# Side-chain swaps in a nanobody directed at a Novosphingobium histidine kinase

The target was a histidine kinase from an unclassified Novosphingobium, possibly a single domain of it.

Target sequence: MTDVLRRTFADITARLEEAHSLAVEGQNRDNTPDMHRVIIGHLVNGLTGLHGTLIAMSAEIDRQGV

Starting nanobody, numbered sequentially along the chain: EVQLVESGGGLVQAGGSLRLSCAASGSISNIHLTGWYRQAPGKQRVVVASITSLDNTEYSNSVKGRFTISRDNAKNTVYLQMNSLKPEDTAVYYCWLFLAGLGRYWGQGTQVTVSS

The predicted pose of the binder on its target:
């Protein structure tokens, strides 16, 4: 169980780093509207997945603490 | 300095396949987002495929199911496998990549011509 949580937090770290990089690239003045759409699409998909992962983790921790 | 070299373009009949390659040379440490644009004569450049450092992919609706983007980190190479090609896929295809902190780079492009 502890090893699963550590791997899940490592995955969260990687996904947050990717989201951060995508947001930084979104600030580039050379972005076209099409490039903004691509960046936002990857952010939406990544953050939606991360949100679901966090909800599942929170639920699992609550089950174990009860 | 980063240089991008595209290859694999050419003339192909409708229904055929091509595999484009984009090799990056120079000091490359962090590619966060990379992909392919295409530009047909008289039209705007359109992103057709992209892939993140975590291998999440996105495709334009016009190529979804027919094109597959992939990467080989050991070779610093990004591929675009193009199957079931149609005349409307005719364009110059450019690869591009985003390096953290340095911005966006793209190559000179490779022509893909799909005859009916």
């Amino acid at each position: 169980m502890t090893d699963v949580l550590r791997r899940t937090f490592a995955d969260i770290t990687a996904r947050l780093e990717e989201a951060h990089s995508l947001a930084v690239e979104g600030q580039n003045r050379d972005n076209t509207p099409d490039m903004h759409r691509v960046i936002i699409g990857h952010l939406v998909n990544g953050l939606t997945g991360l949100h679901g992962t966090l909800i599942a983790m929170s639920a699992e921790i609550d089950r174990q603490g009860v | 300095e980063v240089q991008l070299v595209e290859s694999g373009g050419g003339l192909v009949q409708a229904g055929g396949s091509l595999r484009l390659s984009c090799a990056a040379s120079g000091s490359i440490s962090n590619i966060h987002l990379t992909g392919w644009y295409r530009q047909a004569p008289g039209k705007q450049r359109v992103v057709v495929a992209s892939i993140t450092s975590l291998d999440n992919t996105e495709y334009s609706n016009s190529v979804k199911g027919r094109f597959t983007i992939s990467r080989d980190n050991a070779k610093n190479t990004v591929y675009l496998q193009m199957n079931s090609l149609k005349p409307e896929d005719t364009a110059v295809y450019y690869c591009w990549l985003f390096l953290a902190g340095l911005g966006r780079y793209w190559g000179q492009g490779t022509q893909v011509t799909v005859s009916s």

Every structure and binding outcome described here came from computation, and none was measured.

## Asn56 to Lys

Swapping the binder's Asn56 to Lys in CDR2 was predicted to leave binding essentially unchanged. Neither this candidate nor the starting design settled into a reliable pose, so the added positive charge had no identifiable partner. The starting design remained the incumbent, the best design so far.

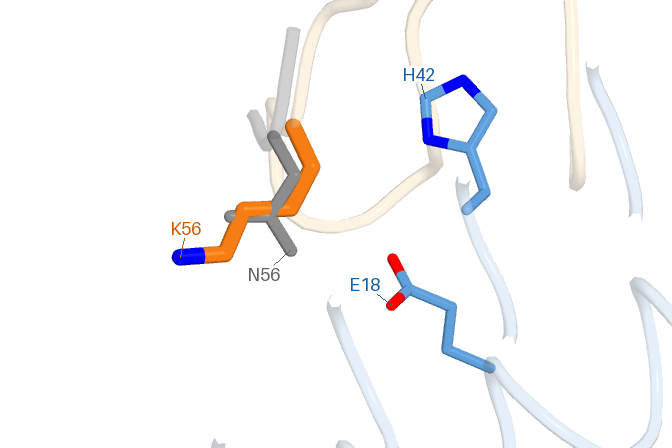
Asn56 to Lys with the target's Glu18 and His42, showing the old side chain in gray, the new one in orange and target residues in blue. Each close-up shows one of several predicted models, with close polar atoms joined by dashes; a bond that most other predictions lack is treated as absent in the text.

## Ser50 to Val and Ser53 to Thr

The CDR2 swaps Ser50 to Val and Ser53 to Thr were together predicted to diminish binding. Both added branching close to the backbone, and valine also removed a hydroxyl, but with the pose still uncertain, no contact could explain the decline. Neither was kept.

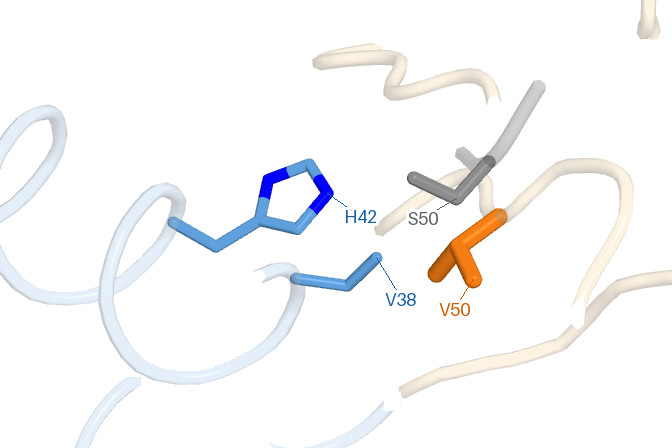
Ser50 to Val, shown with the target's Val38 and His42.

## Ser50 to His, Leu54 to Gln, Glu58 to Thr and Arg104 to Pro

A candidate combining Ser50 to His, Leu54 to Gln and Glu58 to Thr in CDR2 with Arg104 to Pro in CDR3 came out behind in the prediction. It lost two charges and gained a ring at position 50 and a backbone constraint at 104. Its placement on the target was unresolved, and it was discarded.

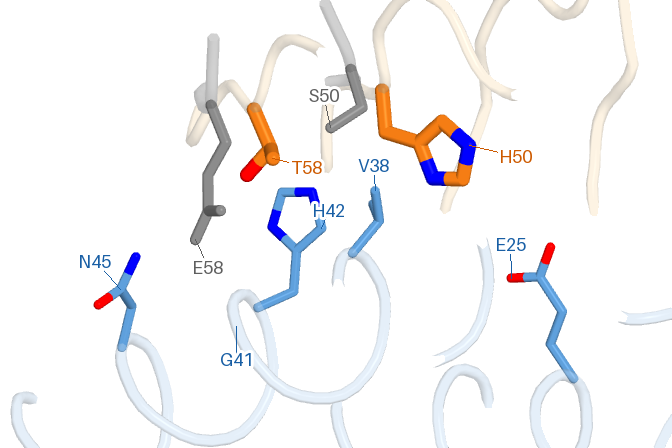
Glu58 to Thr and Ser50 to His, with the target's Glu25, Val38, Gly41, His42 and Asn45.

## Ser50 to Tyr and Ser53 to Leu

For Ser50 to Tyr with Ser53 to Leu, the predicted effect was negative. Two small polar CDR2 residues became much bulkier, so crowding was a possible cause, although no dependable pose supported that inference. The incumbent stood.

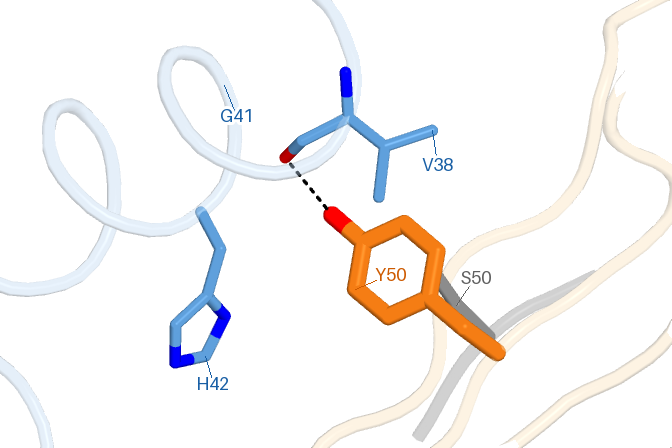
Ser50 to Tyr beside the target's Val38, Gly41 and His42.

## Phe98 to Lys

Phe98 to Lys, in CDR3, was predicted to be tolerated. Because neither version docked convincingly, this exchange of an aromatic ring for a flexible cation said little about the position's needs in a formed interface. Phe98 was retained.

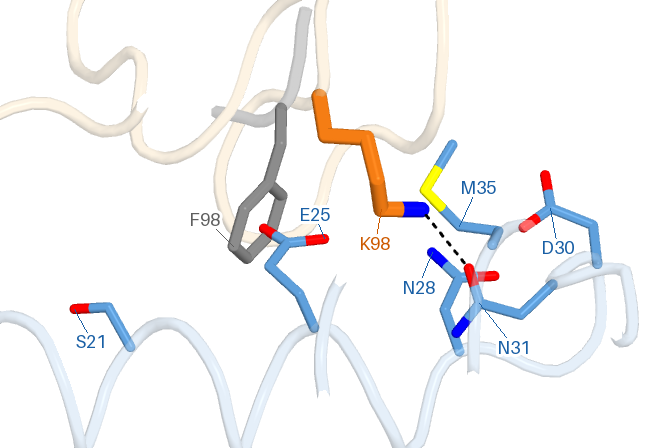
Phe98 to Lys, with target residues including Glu25, Asn28 and Met35.

## Leu33 to Asp, Ser50 to Asp, Phe98 to Tyr and Gly103 to Ser

Leu33 to Asp in CDR1, Ser50 to Asp in CDR2, and Phe98 to Tyr and Gly103 to Ser in CDR3 were jointly predicted to be damaging. The set added two negative charges and made all three loops more polar. No trustworthy contacts were available to locate the problem, and the swaps were dropped.

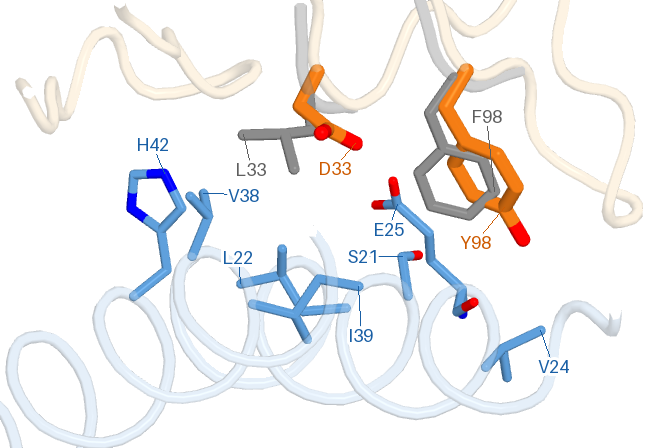
Phe98 to Tyr and Leu33 to Asp, with target residues including Leu22, Glu25 and His42.

## Ser50 to Tyr, Ser53 to Arg, Leu54 to Glu and Arg104 to Tyr

The prediction placed Ser50 to Tyr, Ser53 to Arg, Leu54 to Glu and Arg104 to Tyr behind the incumbent. This candidate added bulk and charged groups to CDR2 while removing a positive charge from CDR3. It too lacked a well-defined binding mode and was set aside.

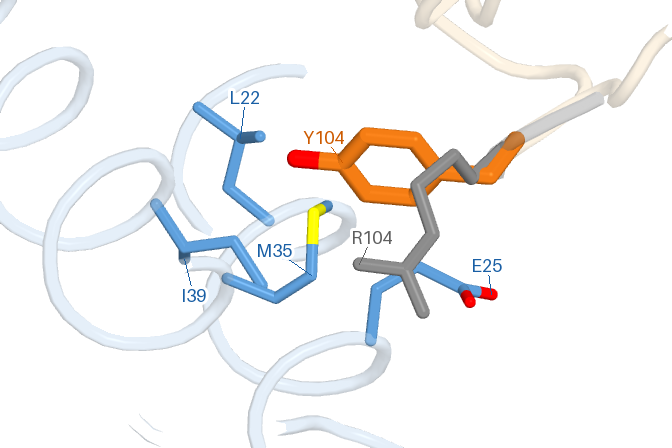
Arg104 to Tyr with the target's Leu22, Glu25, Met35 and Ile39, the old binder overlaid on the new pose.

## Glu58 to Arg

Glu58 to Arg, in CDR2, was predicted to boost binding. The glutamate version had no reliable pose, whereas the candidate did, with Arg58 lying against the target's helical Gly41 and His42. Glycine leaves a helix surface open, which may have suited arginine's long side chain. No salt bridge appeared at this position, so any role for the charge reversal remained uncertain. This candidate became the incumbent.

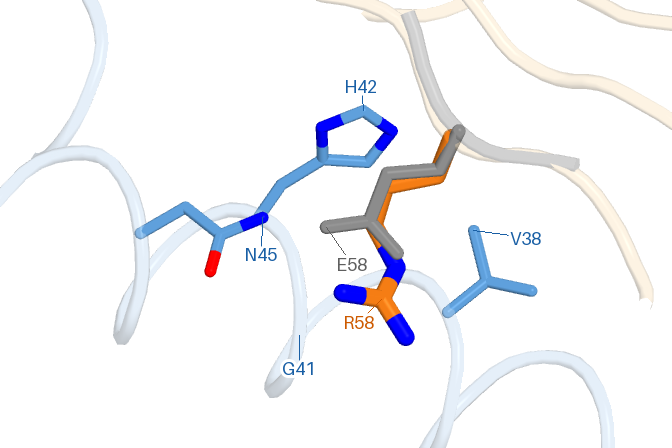
Glu58 to Arg, with the target's Val38, Gly41, His42 and Asn45.

## His32 to Arg and Thr52 to Ser

The predicted effect of His32 to Arg in CDR1 with Thr52 to Ser in CDR2 was strongly positive. His32 had rested against the target's Ser21 and Glu25 and hydrogen-bonded to the latter. Arg32 formed a salt bridge with Glu25, hydrogen-bonded to Ser21 and packed against Val24 and Glu25. Longer and dependably charged, arginine was a natural partner for this acidic stretch of helix.

Ser52 kept threonine's hydrogen bond to the target's Glu18 but lost its packing against Glu18 and His42, while the binder's Ser53 gained backbone and side-chain hydrogen bonds to Glu18. Either region could have contributed to the gain. Both swaps were carried forward.

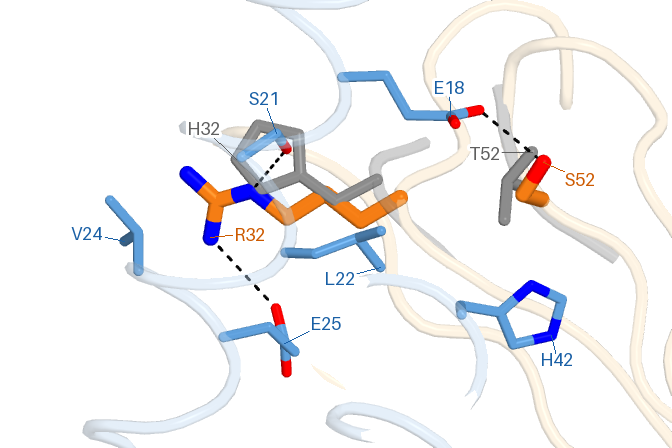
His32 to Arg and Thr52 to Ser, with target residues including Glu18, Ser21, Glu25 and His42.

## Ser52 to Thr, Ser53 to Ala, Ala100 to Gly and Leu102 to Gly

Ser52 to Thr and Ser53 to Ala in CDR2, with Ala100 to Gly and Leu102 to Gly in CDR3, came out ahead in the prediction. With its extra methyl group, Thr52 again packed against the target's Glu18 and His42 while still hydrogen-bonding to Glu18. Ala53 gave up serine's side-chain bond to Glu18 but kept the backbone one.

The binder's Asn56 also gained a hydrogen bond to Glu18, and Arg32 gained one to the backbone of the target's Ser21. Positions 100 and 102 made no lasting contact before or after. Restored packing was a plausible contributor, though no swap was isolated, and all four entered the new incumbent.

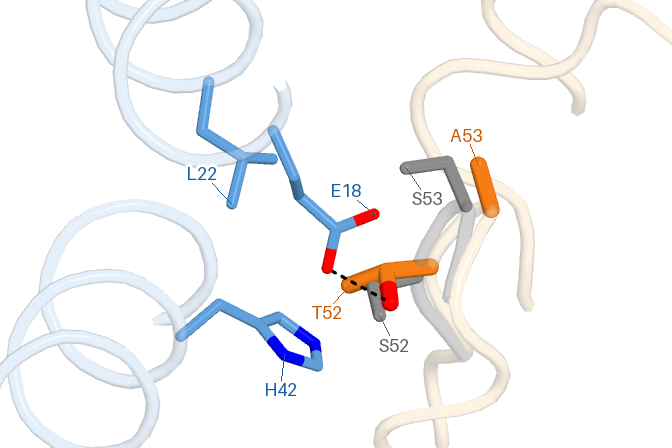
Ser52 to Thr and Ser53 to Ala, with the target's Glu18, Leu22 and His42.

## Gly103 to Leu

Gly103 to Leu made little predicted difference to binding. Neither residue engaged the target consistently. The binder's Gly100 and Arg104 gained hydrogen bonds to the target's Glu25, while Arg32 lost its bonds to Ser21, changes that may have offset each other. Gly103 stayed.

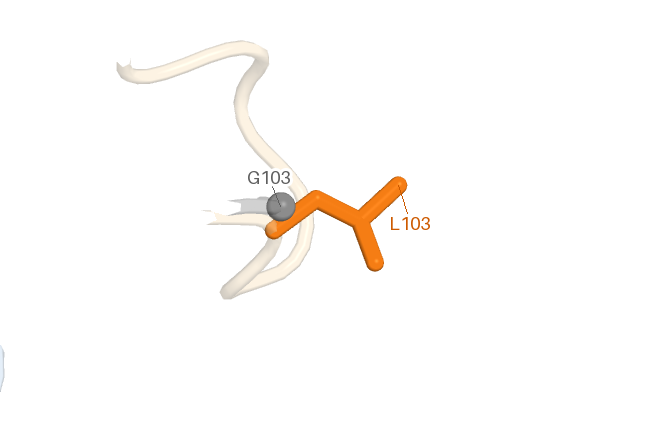
Gly103 to Leu, with no target residue near enough to draw.

## Ser29 to Phe, Arg58 to Gln, Gly102 to Leu and Gly103 to Gln

Together, Ser29 to Phe, Arg58 to Gln, Gly102 to Leu and Gly103 to Gln were predicted to diminish binding. Gln58 preserved the packing against the target's Gly41 and His42 and added a hydrogen bond to the Gly41 backbone. Leu102 only grazed the target's Val24 and Glu25, and positions 29 and 103 still made no stable contact.

The binder's Arg104 gained a bond to the Glu25 backbone, and Arg32 lost its bonds to the target's Ser21. Both shifts had also accompanied the tolerated Leu103, so the contacts did not explain the decline. The candidate was rejected.

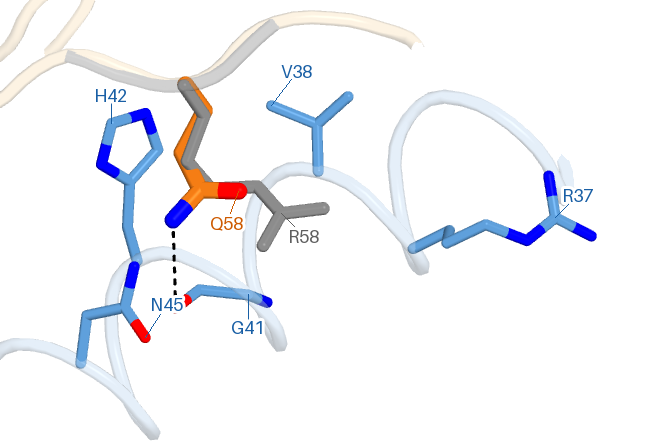
Arg58 to Gln, with target residues including Gly41, His42 and Asn45.

## Thr52 to Ala, Leu54 to Trp, Asn56 to Leu and Arg104 to Gly

Thr52 to Ala, Leu54 to Trp, Asn56 to Leu and Arg104 to Gly were predicted to be severely damaging as a set, and the pose became unreliable. In the incumbent, Thr52, Asn56 and the Leu54 backbone had all hydrogen-bonded to the target's Glu18, with Leu54 also packing against Arg15 and Glu18. Arg104 had formed a salt bridge with the target's Glu25 and contacted its loop residues Asn28 and Asn31.

Stripping polar partners from both glutamates probably mattered, and the large tryptophan may have fitted poorly. None of the swaps was adopted.

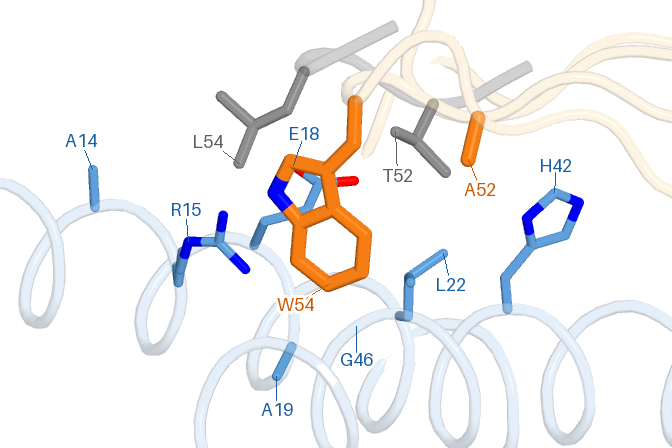
Leu54 to Trp and Thr52 to Ala, with target residues including Arg15, Glu18 and His42.

## Ile28 to Val

Ile28 to Val, in CDR1, was neutral in the prediction. Neither side chain made persistent contact with the target, consistent with the loss of one carbon mattering little. The incumbent kept Ile28.

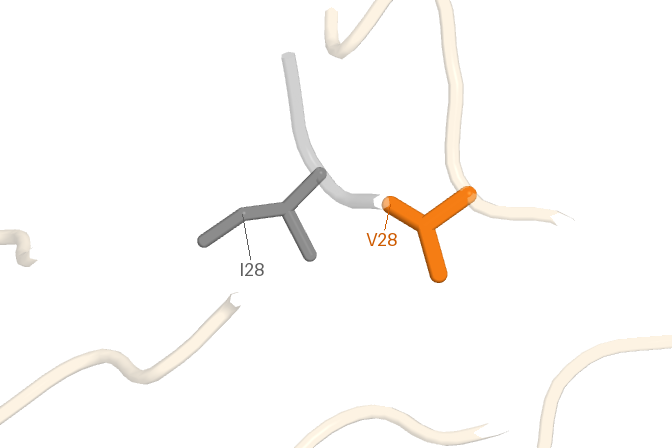
Ile28 to Val, with the old binder overlaid on the new pose and no target residue close enough to show.

## Asn30 to Asp and Leu99 to Gln

Asn30 to Asp in CDR1 and Leu99 to Gln in CDR3 were predicted to be tolerated. Neither original residue had held a contact, and of the replacements only Gln99 brushed the target, at Glu25.

The binder's framework Arg45 gained a hydrogen bond to the target's Thr32 and a salt bridge with Asp34, and Arg104 bonded to the Glu25 backbone. Against this, the binder's Arg32 lost its hydrogen bonds to Ser21, and Val47 lost its backbone bond to Asp34. The exchange appeared roughly even, and the incumbent stayed.

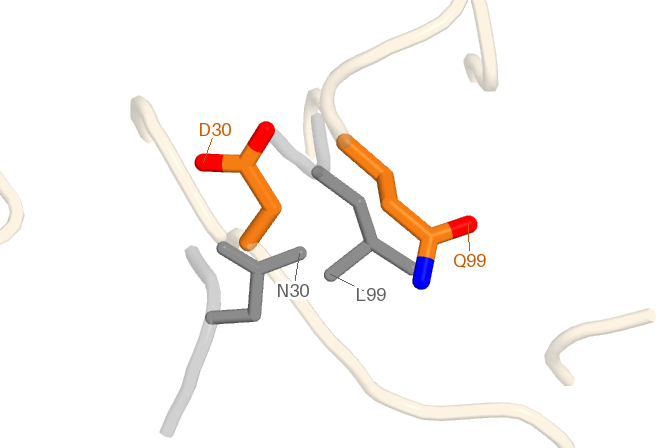
Leu99 to Gln and Asn30 to Asp, with no target residue within drawing range.

## Ser50 to Thr, Thr52 to Ala, Trp96 to Pro and Phe98 to Ser

The candidate carrying Ser50 to Thr, Thr52 to Ala, Trp96 to Pro and Phe98 to Ser came out far behind in the prediction. Thr50 kept serine's hydrogen bond to the target's His42 and added packing against Val38. Ala52 still touched His42 but no longer engaged Glu18.

In CDR3, Trp96 and Phe98 had both packed against the target's Met35. Pro96 made no stable contact, and Ser98 offered only a hydrogen bond to Glu25, against which phenylalanine had also packed. The binder's Arg32 lost its Ser21 bonds and Glu25 packing, while Leu54 gained contact with the target's Ala14. Losing the aromatic cover of Met35 and the Thr52 hydroxyl were likely causes, but they could not be separated. The candidate was discarded.

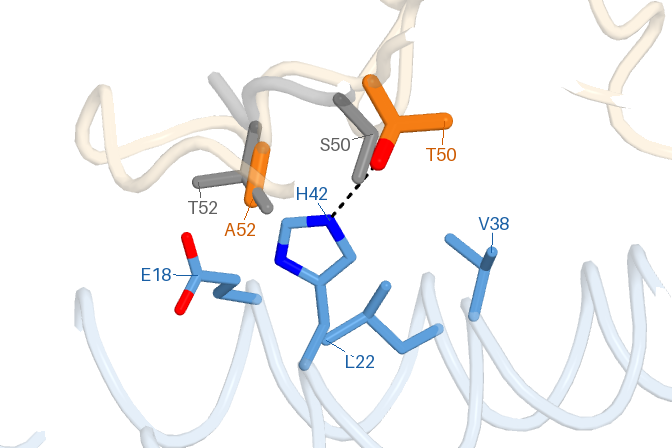
Thr52 to Ala and Ser50 to Thr, with the target's Glu18, Leu22, Val38 and His42.

## Ile28 to Val, Asn30 to Asp, Arg58 to Gln and Gly103 to Leu

Ile28 to Val, Asn30 to Asp, Arg58 to Gln and Gly103 to Leu left predicted binding about level. Positions 28, 30 and 103 remained without regular contacts. Gln58 packed against the target's Gly41 and His42, as arginine had, and hydrogen-bonded to both, suggesting that a positive charge was not essential there.

The binder's Arg45 engaged the target's Thr32 and Asp34, while Arg32 lost its packing and backbone hydrogen bond at Ser21, and Leu33 lost contact with Leu22. The incumbent was retained.

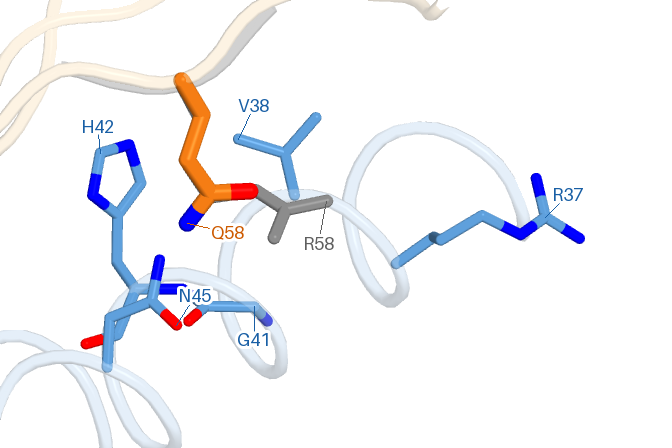
Arg58 to Gln, with the target's Arg37, Val38, Gly41, His42 and Asn45.

## Leu99 to Gln and Gly103 to Leu

Pairing Leu99 to Gln with Gly103 to Leu had little predicted effect. Neither original residue had a stable contact, Gln99 only skimmed the target's Glu25, and Leu103 found no partner. The binder's Arg32 lost its bond to the Ser21 backbone at no evident cost. Neither swap was carried forward.

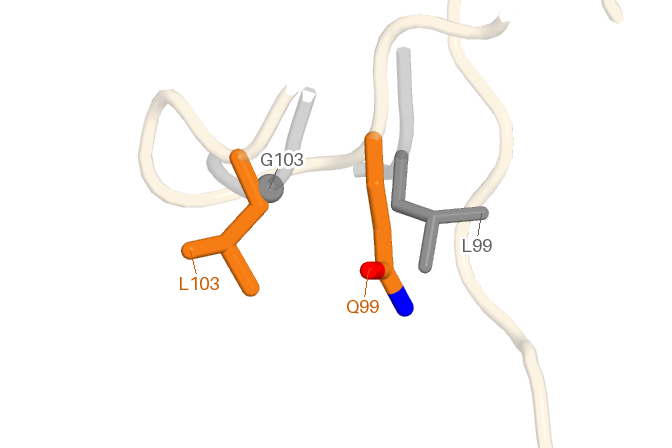
Leu99 to Gln and Gly103 to Leu, with no target residue close enough to appear.

## The resulting design

The best design overall carried His32 to Arg, Ser53 to Ala, Glu58 to Arg, Ala100 to Gly and Leu102 to Gly, with position 52 back at its original threonine. It came out far ahead of the starting nanobody in the prediction, with a confidently modelled interface.

Final sequence: EVQLVESGGGLVQAGGSLRLSCAASGSISNIRLTGWYRQAPGKQRVVVASITALDNTRYSNSVKGRFTISRDNAKNTVYLQMNSLKPEDTAVYYCWLFLGGGGRYWGQGTQVTVSS

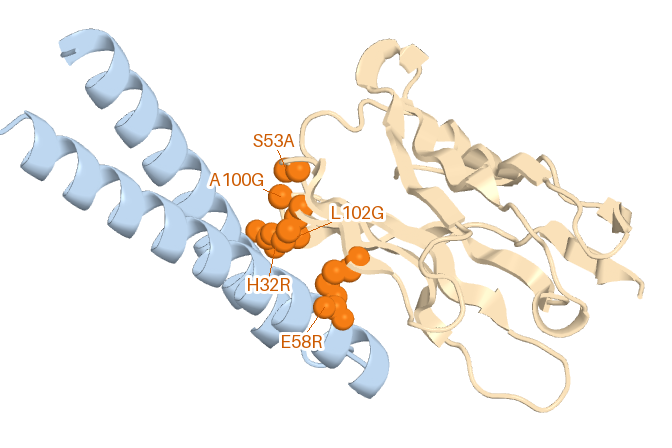
The whole final complex, with the target in pale blue, the binder in pale orange and side chains that differ from the start as orange spheres.

## What the predictions favored against this target

The predictions favored a binder that supplied partners for the target's two helical glutamates. Glu18 accepted hydrogen bonds from the binder's Thr52 and Asn56 side chains and the backbones of Ala53 and Leu54, with leucine adding packing against Arg15. Glu25 formed salt bridges with the binder's Arg32 and Arg104, so long, positive side chains suited those positions.

Around the target's His42, the favored arrangement was a small hydroxyl-bearing residue at binder position 50, threonine at 52 and a long polar residue at 58. Arginine at 58 was the only swap predicted to be advantageous on its own, although glutamine was tolerated in one combination. Nonpolar contacts completed the interface, with the binder's Leu33 against the target's Leu22, framework Val47 against Asp34 and Val38, and the aromatic Trp96 and Phe98 against Met35.

The predictions argued against glutamate at binder position 58. Less directly, since the swaps came in groups, they disfavored replacing Ser50, removing the polar side chains that met Glu18 and Glu25, and shrinking the aromatics over Met35. Binder positions 28, 30, 99 and 103 lay at or beyond the edge of the interface, and no swap tried there brought a predicted gain.